A Nanobody Against a Bacillota Peptidase Domain

An aspartate sits in a loop of the target between a tyrosine and a proline, offering a negative charge beside an aromatic stretch of surface. The target is a peptidase S24/S26A/S26B/S26C domain-containing protein from Bacillota, possibly one domain of it, and the binder is a nanobody. All the complexes here are computer models, and every binding outcome is a prediction drawn from them rather than a measurement.

Target sequence: MTAIENIIDYEEISQEQARTGEFYGLQIKGDSMEPRITEGDVVIVRKQETVENGEIAVILINGDDATVKKFYKTDAGIKLVSTNPTYDPFFFTPDEVNTLPVSVIGKVVELRAKF

Starting nanobody: QVQLVESGGGLVQAGDSLRLACAASGITLILQAMGWFRQAPGKEREYIARISIQSGRTYYADSVKGRYTISRDNAKNTAYLQMNSLKPEDTANYYCAASLPGDAGPKERFWSYWGQGTQVTVSS

This is the structural model for those sequences.
Amino acid sequence: MTAIENIIDYEEISQEQARTGEFYGLQIKGDSMEPRITEGDVVIVRKQETVENGEIAVILINGDDATVKKFYKTDAGIKLVSTNPTYDPFFFTPDEVNTLPVSVIGKVVELRAKF
Amino acid sequence: QVQLVESGGGLVQAGDSLRLACAASGITLILQAMGWFRQAPGKEREYIARISIQSGRTYYADSVKGRYTISRDNAKNTAYLQMNSLKPEDTANYYCAASLPGDAGPKERFWSYWGQGTQVTVSS
Repeated sequence: MTAIENIIDYEEISQEQARTGEFYGLQIKGDSMEPRITEGDVVIVRKQETVENGEIAVILINGDDATVKKFYKTDAGIKLVSTNPTYDPFFFTPDEVNTLPVSVIGKVVELRAKF
Repeated sequence: QVQLVESGGGLVQAGDSLRLACAASGITLILQAMGWFRQAPGKEREYIARISIQSGRTYYADSVKGRYTISRDNAKNTAYLQMNSLKPEDTANYYCAASLPGDAGPKERFWSYWGQGTQVTVSS
């Protein structure tokens, strides 16, 4: 993970949440999801290979690099959207999605902000 | 996975112009932005400018605004830094950098790939 470090440390999750699947924590690096998610925050991610459009996902690019973005998939490919307005959307064509590849590896379900 | 090679540095006189180039190779379609930093001896690396690869939108540090222009040739995967009205305080090693989607701020830790640098020396 070059842009986002995986958090291996145990994080407490509710019994209700644990029943819904496998989860992991990620510590956020960078400012692209500001203002709501800031550098150093921990997000709780449900391990899954799909998300609905507009959801915040962990996206693995070329098998090596992960990023956290709002995710949109259409016939034109994938659009990754930062919530920080100084960042433009980033697009992958369907061919790029298949050949790199570009894949969803989880859905962000909880933010544990640090103050 | 991405290699960056800077060129165009050298020795120039105060008031001169100079154009730096940064050629990117490898898996460049994953890059969100290319940018420039500089480092004078004994100083921390200073953010200069960036260009968003897909949109072409540019951003500049206040210290160089109006004197430097960043641009990109998409066909060559090359970013350029046009530096005008150079001053002795612009003397530094200039580094090209590239970022992955979502990371491209003024801090060097936001950038995933770096060139080896090209020296610019401005004599008075």

Residues are numbered sequentially along each chain, not by an antibody scheme. The aspartate is target Asp88, which meets Ser55 and Arg57 of the binder's CDR2. CDR1 lies against target Ile61, Phe90 and a helix bearing Glu96 and Leu100, while CDR3 reaches from target Asp65 to Glu39. Every edit is in the binder, and each variant is compared with the parent sequence, the best design up to that point.

Pro101Glu, in CDR3, is strongly disfavored by the calculation. The proline packs against target Ile61 and Phe90, and its backbone hydrogen-bonds to Thr67. With glutamate, no reliable complex emerges. A compact, rigid ring probably suits this hydrophobic spot better than a flexible, charged chain.

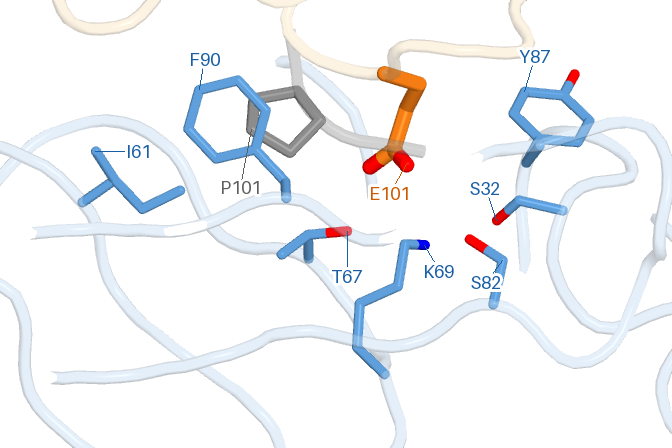
Pro101Glu overlaid on the parent pose near target Ile61, Thr67 and Phe90, with the old side chain gray, the new one orange and target residues blue. Throughout, dashed lines are the polar contacts of just the one model drawn; the text follows the consensus of the predictions, so the two can differ.

Leu100His with Arg109Lys, both in CDR3, leaves the prediction essentially unchanged, and neither is kept. Histidine rests on target Asp65 as leucine does and adds a hydrogen bond to it, while lysine preserves the salt bridge to target Glu39. Each replacement appears to do its predecessor's job.

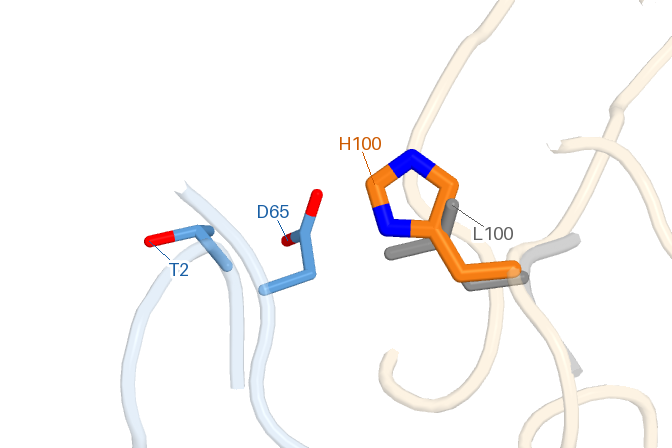
Leu100His with target Thr2 and Asp65.

The calculation heavily disfavors Ile30Ser in CDR1 combined with Arg109Tyr in CDR3. In the parent sequence, Ile30 packs against target Ile61 and Leu100, and Arg109 pairs with target Glu39. The variant has no dependable pose. Serine gives up hydrophobic bulk and tyrosine gives up the positive charge, so either could be responsible.

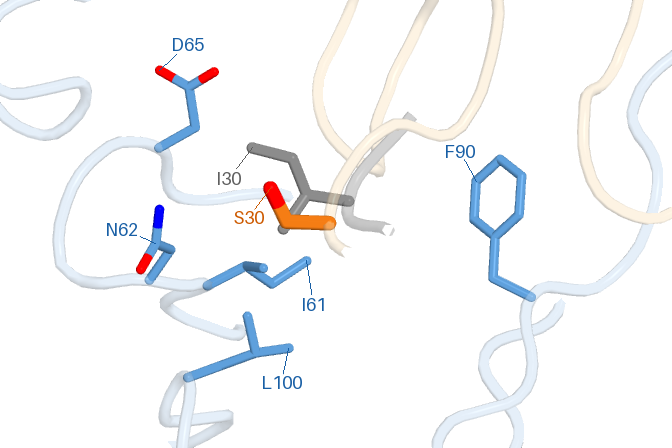
Ile30Ser with target Ile61, Phe90 and Leu100.

Gln54Ser, in CDR2, is also disfavored by a wide margin. Glutamine lies against target Phe90 and hydrogen-bonds to the backbone of Phe91, whereas the serine variant cannot be placed with confidence. Serine can form hydrogen bonds too, but it may be too short to reach this strand.

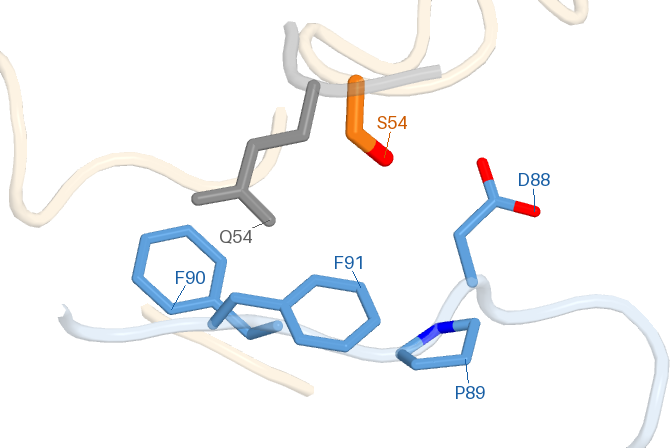
Gln54Ser with target Asp88, Phe90 and Phe91.

For Ser52His, in CDR2, the calculation shows no real preference, so the parent sequence stands. Serine only grazes target Asp88, while histidine packs against Tyr87. Elsewhere, binder Asp103 settles against target Gly30 and bonds to the backbone of Asp31, bringing two negative charges close, and binder Phe110 loses touch with Asp31. The gains and losses may cancel.

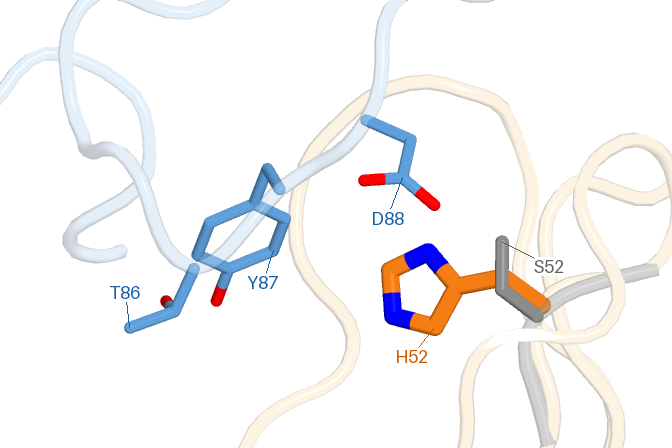
Ser52His with target Thr86, Tyr87 and Asp88.

Ile30Leu, in CDR1, is disfavored by the calculation. The isoleucine's packing against target Ile61 and Leu100 gives way to an uncertain pose. Because the two isomers have the same size and similar hydrophobicity, the result suggests that the position of the branch matters here.

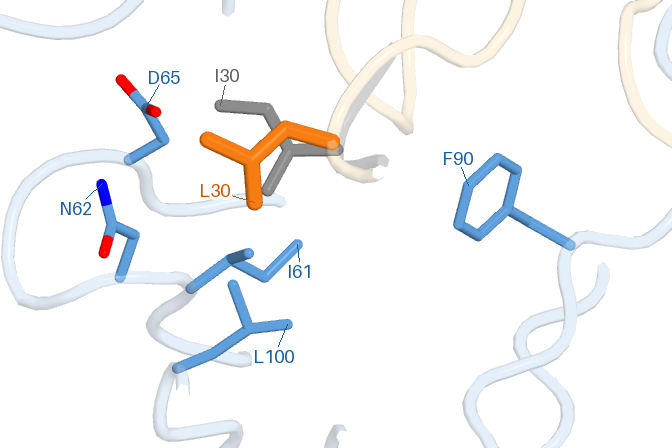
Ile30Leu with target Ile61, Asn62 and Leu100.

Phe110Trp, in CDR3, is favored by the calculation and becomes the parent sequence. Phenylalanine covers target Gly30, Asp31 and Glu39. Tryptophan keeps that coverage, extends it to Lys29 and hydrogen-bonds to Glu39. A broader ring with an NH donor plausibly suits this acidic surface. Binder Asp103 also gains contacts with target Gly30 and Asp31, but the same ones accompany Ser52His without net benefit.

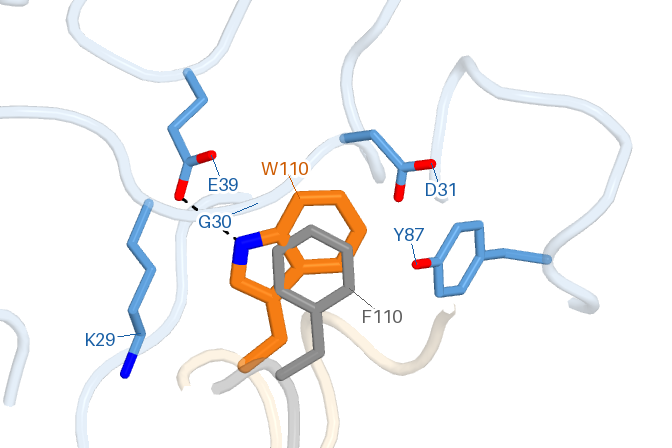
Phe110Trp with target Lys29, Gly30, Asp31 and Glu39.

Together, the CDR1 edits Ile27Leu and Gln32His are strongly disfavored. In the parent sequence, Ile27 only brushes target Asn62 and Leu100, while Gln32 packs on target Phe90. No trustworthy pose is found for the variant. A stiff histidine ring might fit poorly beside Phe90, but this pair alone cannot separate the edits.

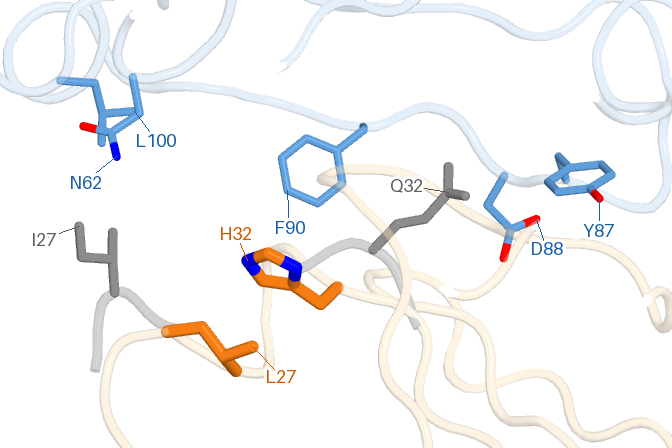
Gln32His and Ile27Leu overlaid on the parent pose near target Asn62, Phe90 and Leu100.

Ile27Leu with Tyr113Arg, in CDR3, is favored, and both edits are carried forward. Leucine now packs properly against target Asn62 and Leu100. Arginine turns the tyrosine's marginal contact with target Asp65 into a salt bridge. Either may account for the gain, and the acceptance of Leu27 here casts suspicion on Gln32His in the preceding variant. Binder Gln32 also gains a hydrogen bond to the backbone of target Asp88. Binder Gln54 lets go of target Phe90 and Phe91, so lost contacts alone may not explain the Gln54Ser result.

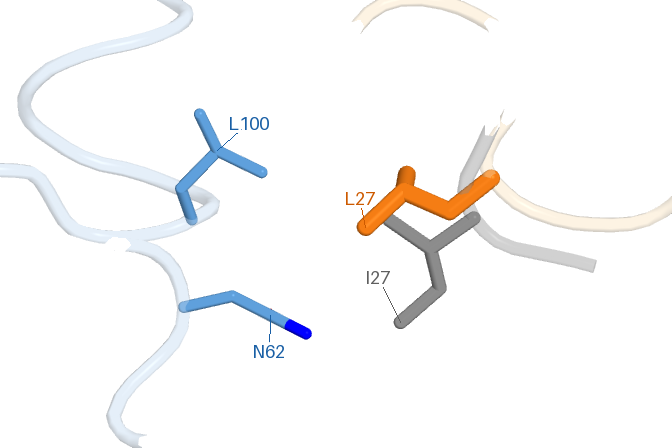
Ile27Leu with target Asn62 and Leu100.

Gln54Asn in CDR2 with Asp103Leu in CDR3 is sharply disfavored by the calculation. In this parent sequence, Gln54 makes only a glancing contact with target Asp88. Asp103 packs on target Ala3 and Gly30 and hydrogen-bonds to Ser32 and the backbone of Asp31. The variant yields no credible complex. Leucine removes the like charge near Asp31 but cannot make the side chain's hydrogen bonds, and asparagine shortens position 54, as serine does. Either change could be costly.

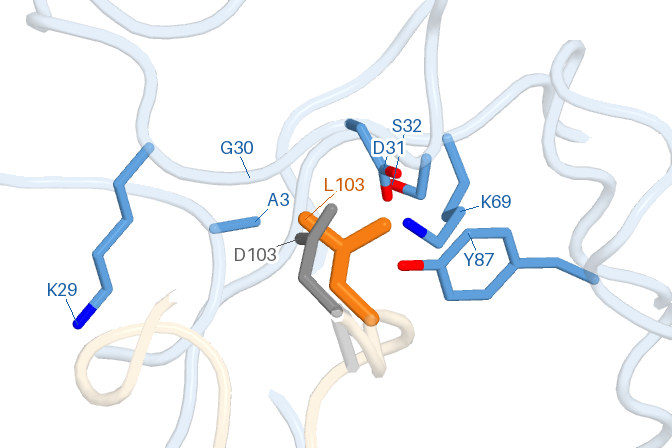
Asp103Leu overlaid on the parent pose near target Ala3, Gly30, Asp31 and Ser32.

The calculation strongly disfavors Leu27Lys in CDR1 paired with Ser55Gly in CDR2. Leu27 packs against target Asn62 and Leu100, and Ser55 hydrogen-bonds to target Asp88. Once both are replaced, the pose is unresolved. Lysine brings a charge to a partly hydrophobic contact, while glycine removes a hydroxyl and may loosen the loop, and their effects cannot be told apart.

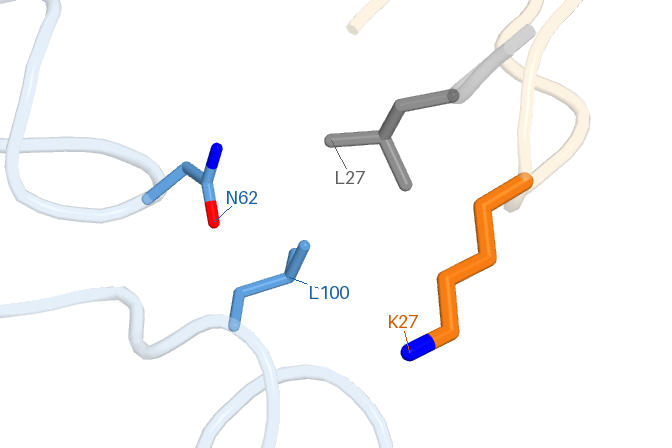
Leu27Lys overlaid on the parent pose near target Asn62 and Leu100.

Leu100Ile with Asp103Tyr, both in CDR3, is favored by the calculation, and the pair joins the parent sequence. Isoleucine keeps the contact with target Asp65 and adds Thr2. Tyrosine trades the aspartate's bonds to target Asp31 and Ser32 for packing across Thr2, Ala3, Lys29 and Thr67, with a hydrogen bond to the backbone of Ala66. Wider coverage and relief of charge repulsion are plausible benefits, though neither edit is tested alone. Binder Gln54 also regains target Phe90 and Phe91, while binder Gly102 loses a backbone hydrogen bond to target Lys69.

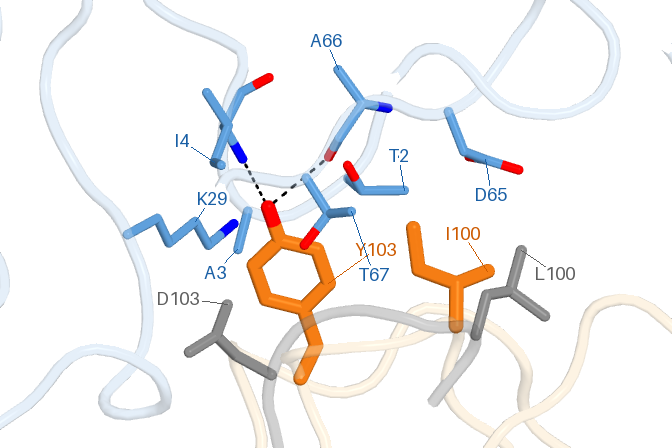
Asp103Tyr and Leu100Ile with target Thr2, Ala3, Lys29, Asp65, Ala66 and Thr67.

Ile100Asn with Arg109His, again in CDR3, is heavily disfavored. Asparagine hydrogen-bonds to target Asp65 but no longer reaches Thr2. Histidine packs on target Lys29 and replaces the arginine's salt bridge to Glu39 with a hydrogen bond. Binder Lys107 takes up a salt bridge to Glu39, yet binder Tyr103 leaves target Thr67, and binder Gln32 and Arg57 lose contacts with target Asp88. The earlier pair of His100 and Lys109 is tolerated, so the loss of charge at 109 is a reasonable suspect, although unproven.

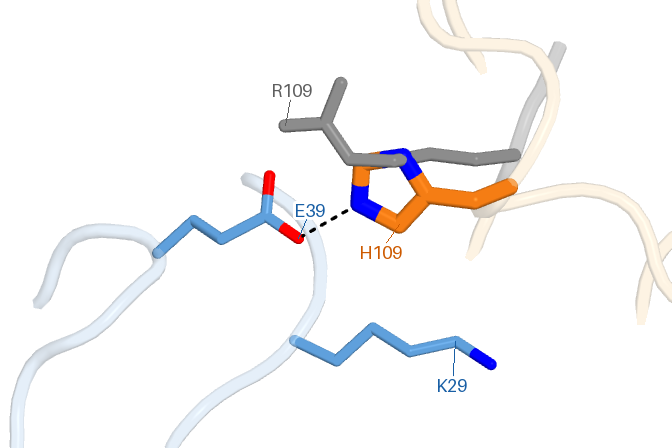
Arg109His with target Lys29 and Glu39.

The CDR3 pair Pro101Tyr and Arg113Lys is disfavored by a large margin. The parent's proline sits against target Ile61 and Phe90, and its arginine pairs with target Asp65, but the variant has no convincing pose. Lysine retains the positive charge, which makes the bulky tyrosine the likelier problem.

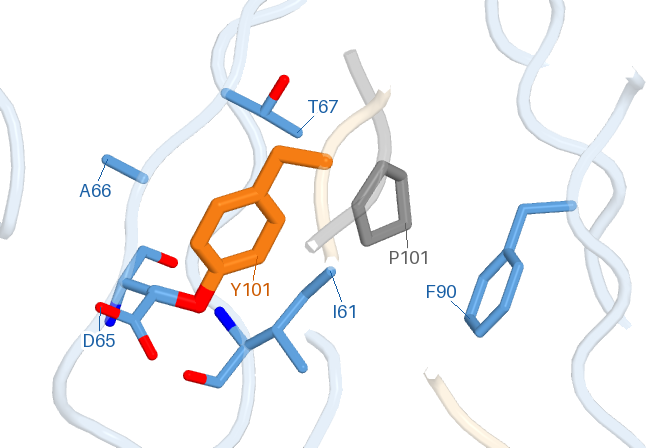
Pro101Tyr with target Ile61, Thr67 and Phe90.

Gly102Tyr with Ala104Ile, also in CDR3, is strongly disfavored by the calculation. The backbone of Gly102 hydrogen-bonds to target Ser32, and Ala104 both packs on target Tyr87 and bonds to it through the backbone. The variant cannot be reliably positioned. Where the main chain approaches the target so closely, larger side chains may not fit.

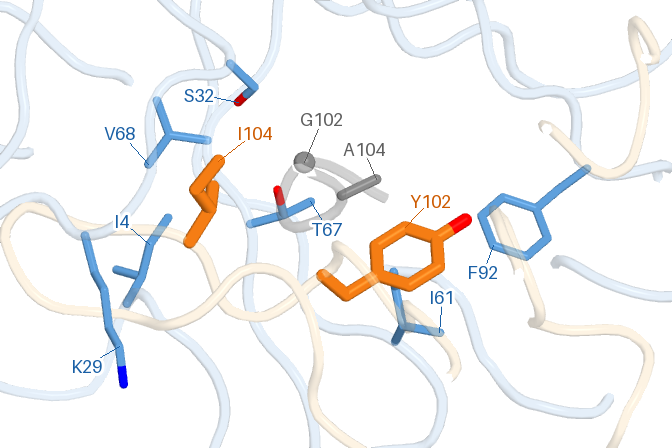
Ala104Ile and Gly102Tyr overlaid on the parent pose near target Lys29, Ser32 and Thr67.

The calculation markedly disfavors the CDR3 edits Ile100Ser and Ala104Leu. Serine hydrogen-bonds to target Asp65 but gives up the packing on Asp65 and Thr2. Leucine keeps the alanine's contacts with target Tyr87, so its own contacts do not explain the decline. Farther away, binder Leu29 moves from target Glu96 to Phe92, and binder Gln32 and Arg50 lose hydrogen bonds to the backbones of target Asp88 and Thr86, respectively. Lost packing and this wider rearrangement may both contribute.

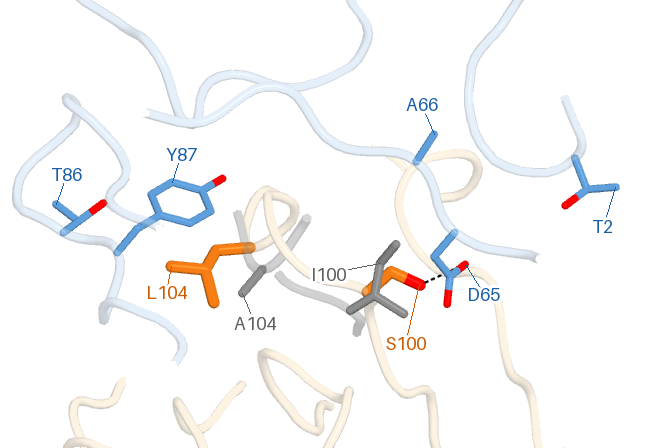
Ile100Ser and Ala104Leu with target Thr2, Asp65 and Tyr87.

Gln32Gly, in CDR1, is strongly disfavored. Glutamine packs on target Phe90 and hydrogen-bonds to the backbone of Asp88, whereas glycine makes no lasting contact. The binder shifts, and its Arg57, Tyr103 and Ala104 lose their packing on target Asp88, Ala3 and Tyr87, respectively. This glutamine thus appears to steady the whole interface.

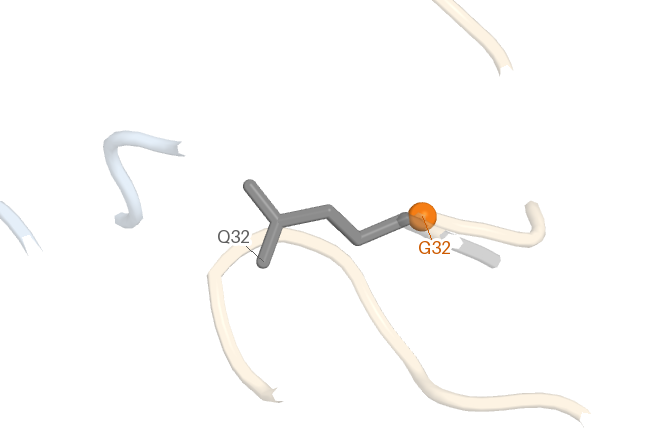
Gln32Gly, with the parent binder overlaid on the variant's pose and no target residue close enough to draw.

Pro101Tyr on its own is heavily disfavored by the calculation. The proline's contacts with target Ile61, Thr67 and Phe90 again give way to an uncertain pose, so the tyrosine is enough to cause a decline without Arg113Lys. Since a charged and an aromatic replacement both fare badly, the proline's small size and backbone constraint probably matter more than hydrophobicity alone.

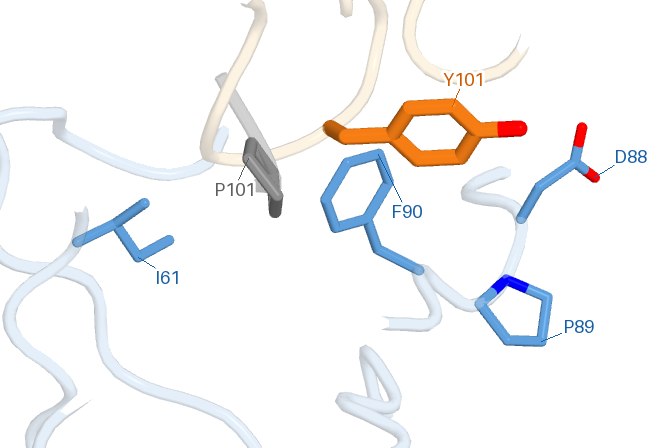
Pro101Tyr with target Ile61, Asp88, Pro89 and Phe90.

The best design carries Ile27Leu, Leu100Ile, Asp103Tyr, Phe110Trp and Tyr113Arg. The calculation favors it greatly over the starting nanobody and models its interface with confidence.

Final nanobody: QVQLVESGGGLVQAGDSLRLACAASGLTLILQAMGWFRQAPGKEREYIARISIQSGRTYYADSVKGRYTISRDNAKNTAYLQMNSLKPEDTANYYCAASIPGYAGPKERWWSRWGQGTQVTVSS

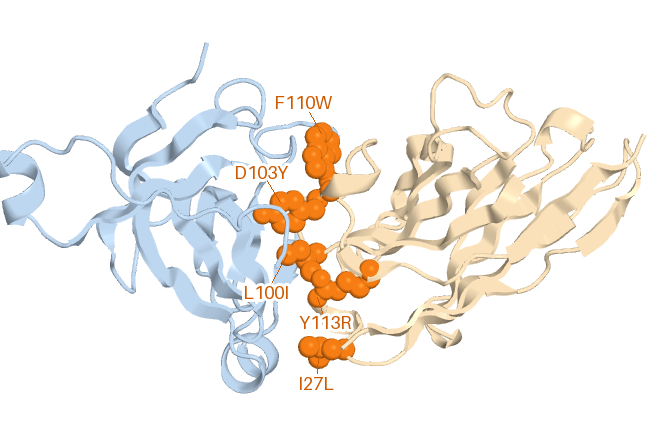
The final complex, with the target pale blue, the binder pale orange and side chains that differ from the start as orange spheres.

Against this target, the predictions favor closely fitted hydrophobic residues over Ile61, Phe90 and Leu100, supplied by the binder's Pro101, Ile30 and Leu27. They favor long polar side chains near target Asp88 and Phe90, particularly the glutamines at binder positions 32 and 54, alongside Ser55 and Arg57. The best design also answers target Glu39 and Asp65 with positive charges at binder positions 109 and 113, and spreads aromatic residues that can hydrogen-bond, Trp110 and Tyr103, around target Lys29. Ile100 supplies packing against target Thr2 and Asp65, while small residues at binder positions 102 and 104 let the backbone approach target Ser32 and Tyr87.

The predictions argue most directly against replacing the binder's Pro101, reshaping Ile30, or shortening Gln32 or Gln54. On the weaker evidence of paired edits, they also discourage removing the charge at 109, placing a charge at 27, stripping the hydroxyl from 55, putting a small polar residue at 100, or adding bulk at 102 and 104.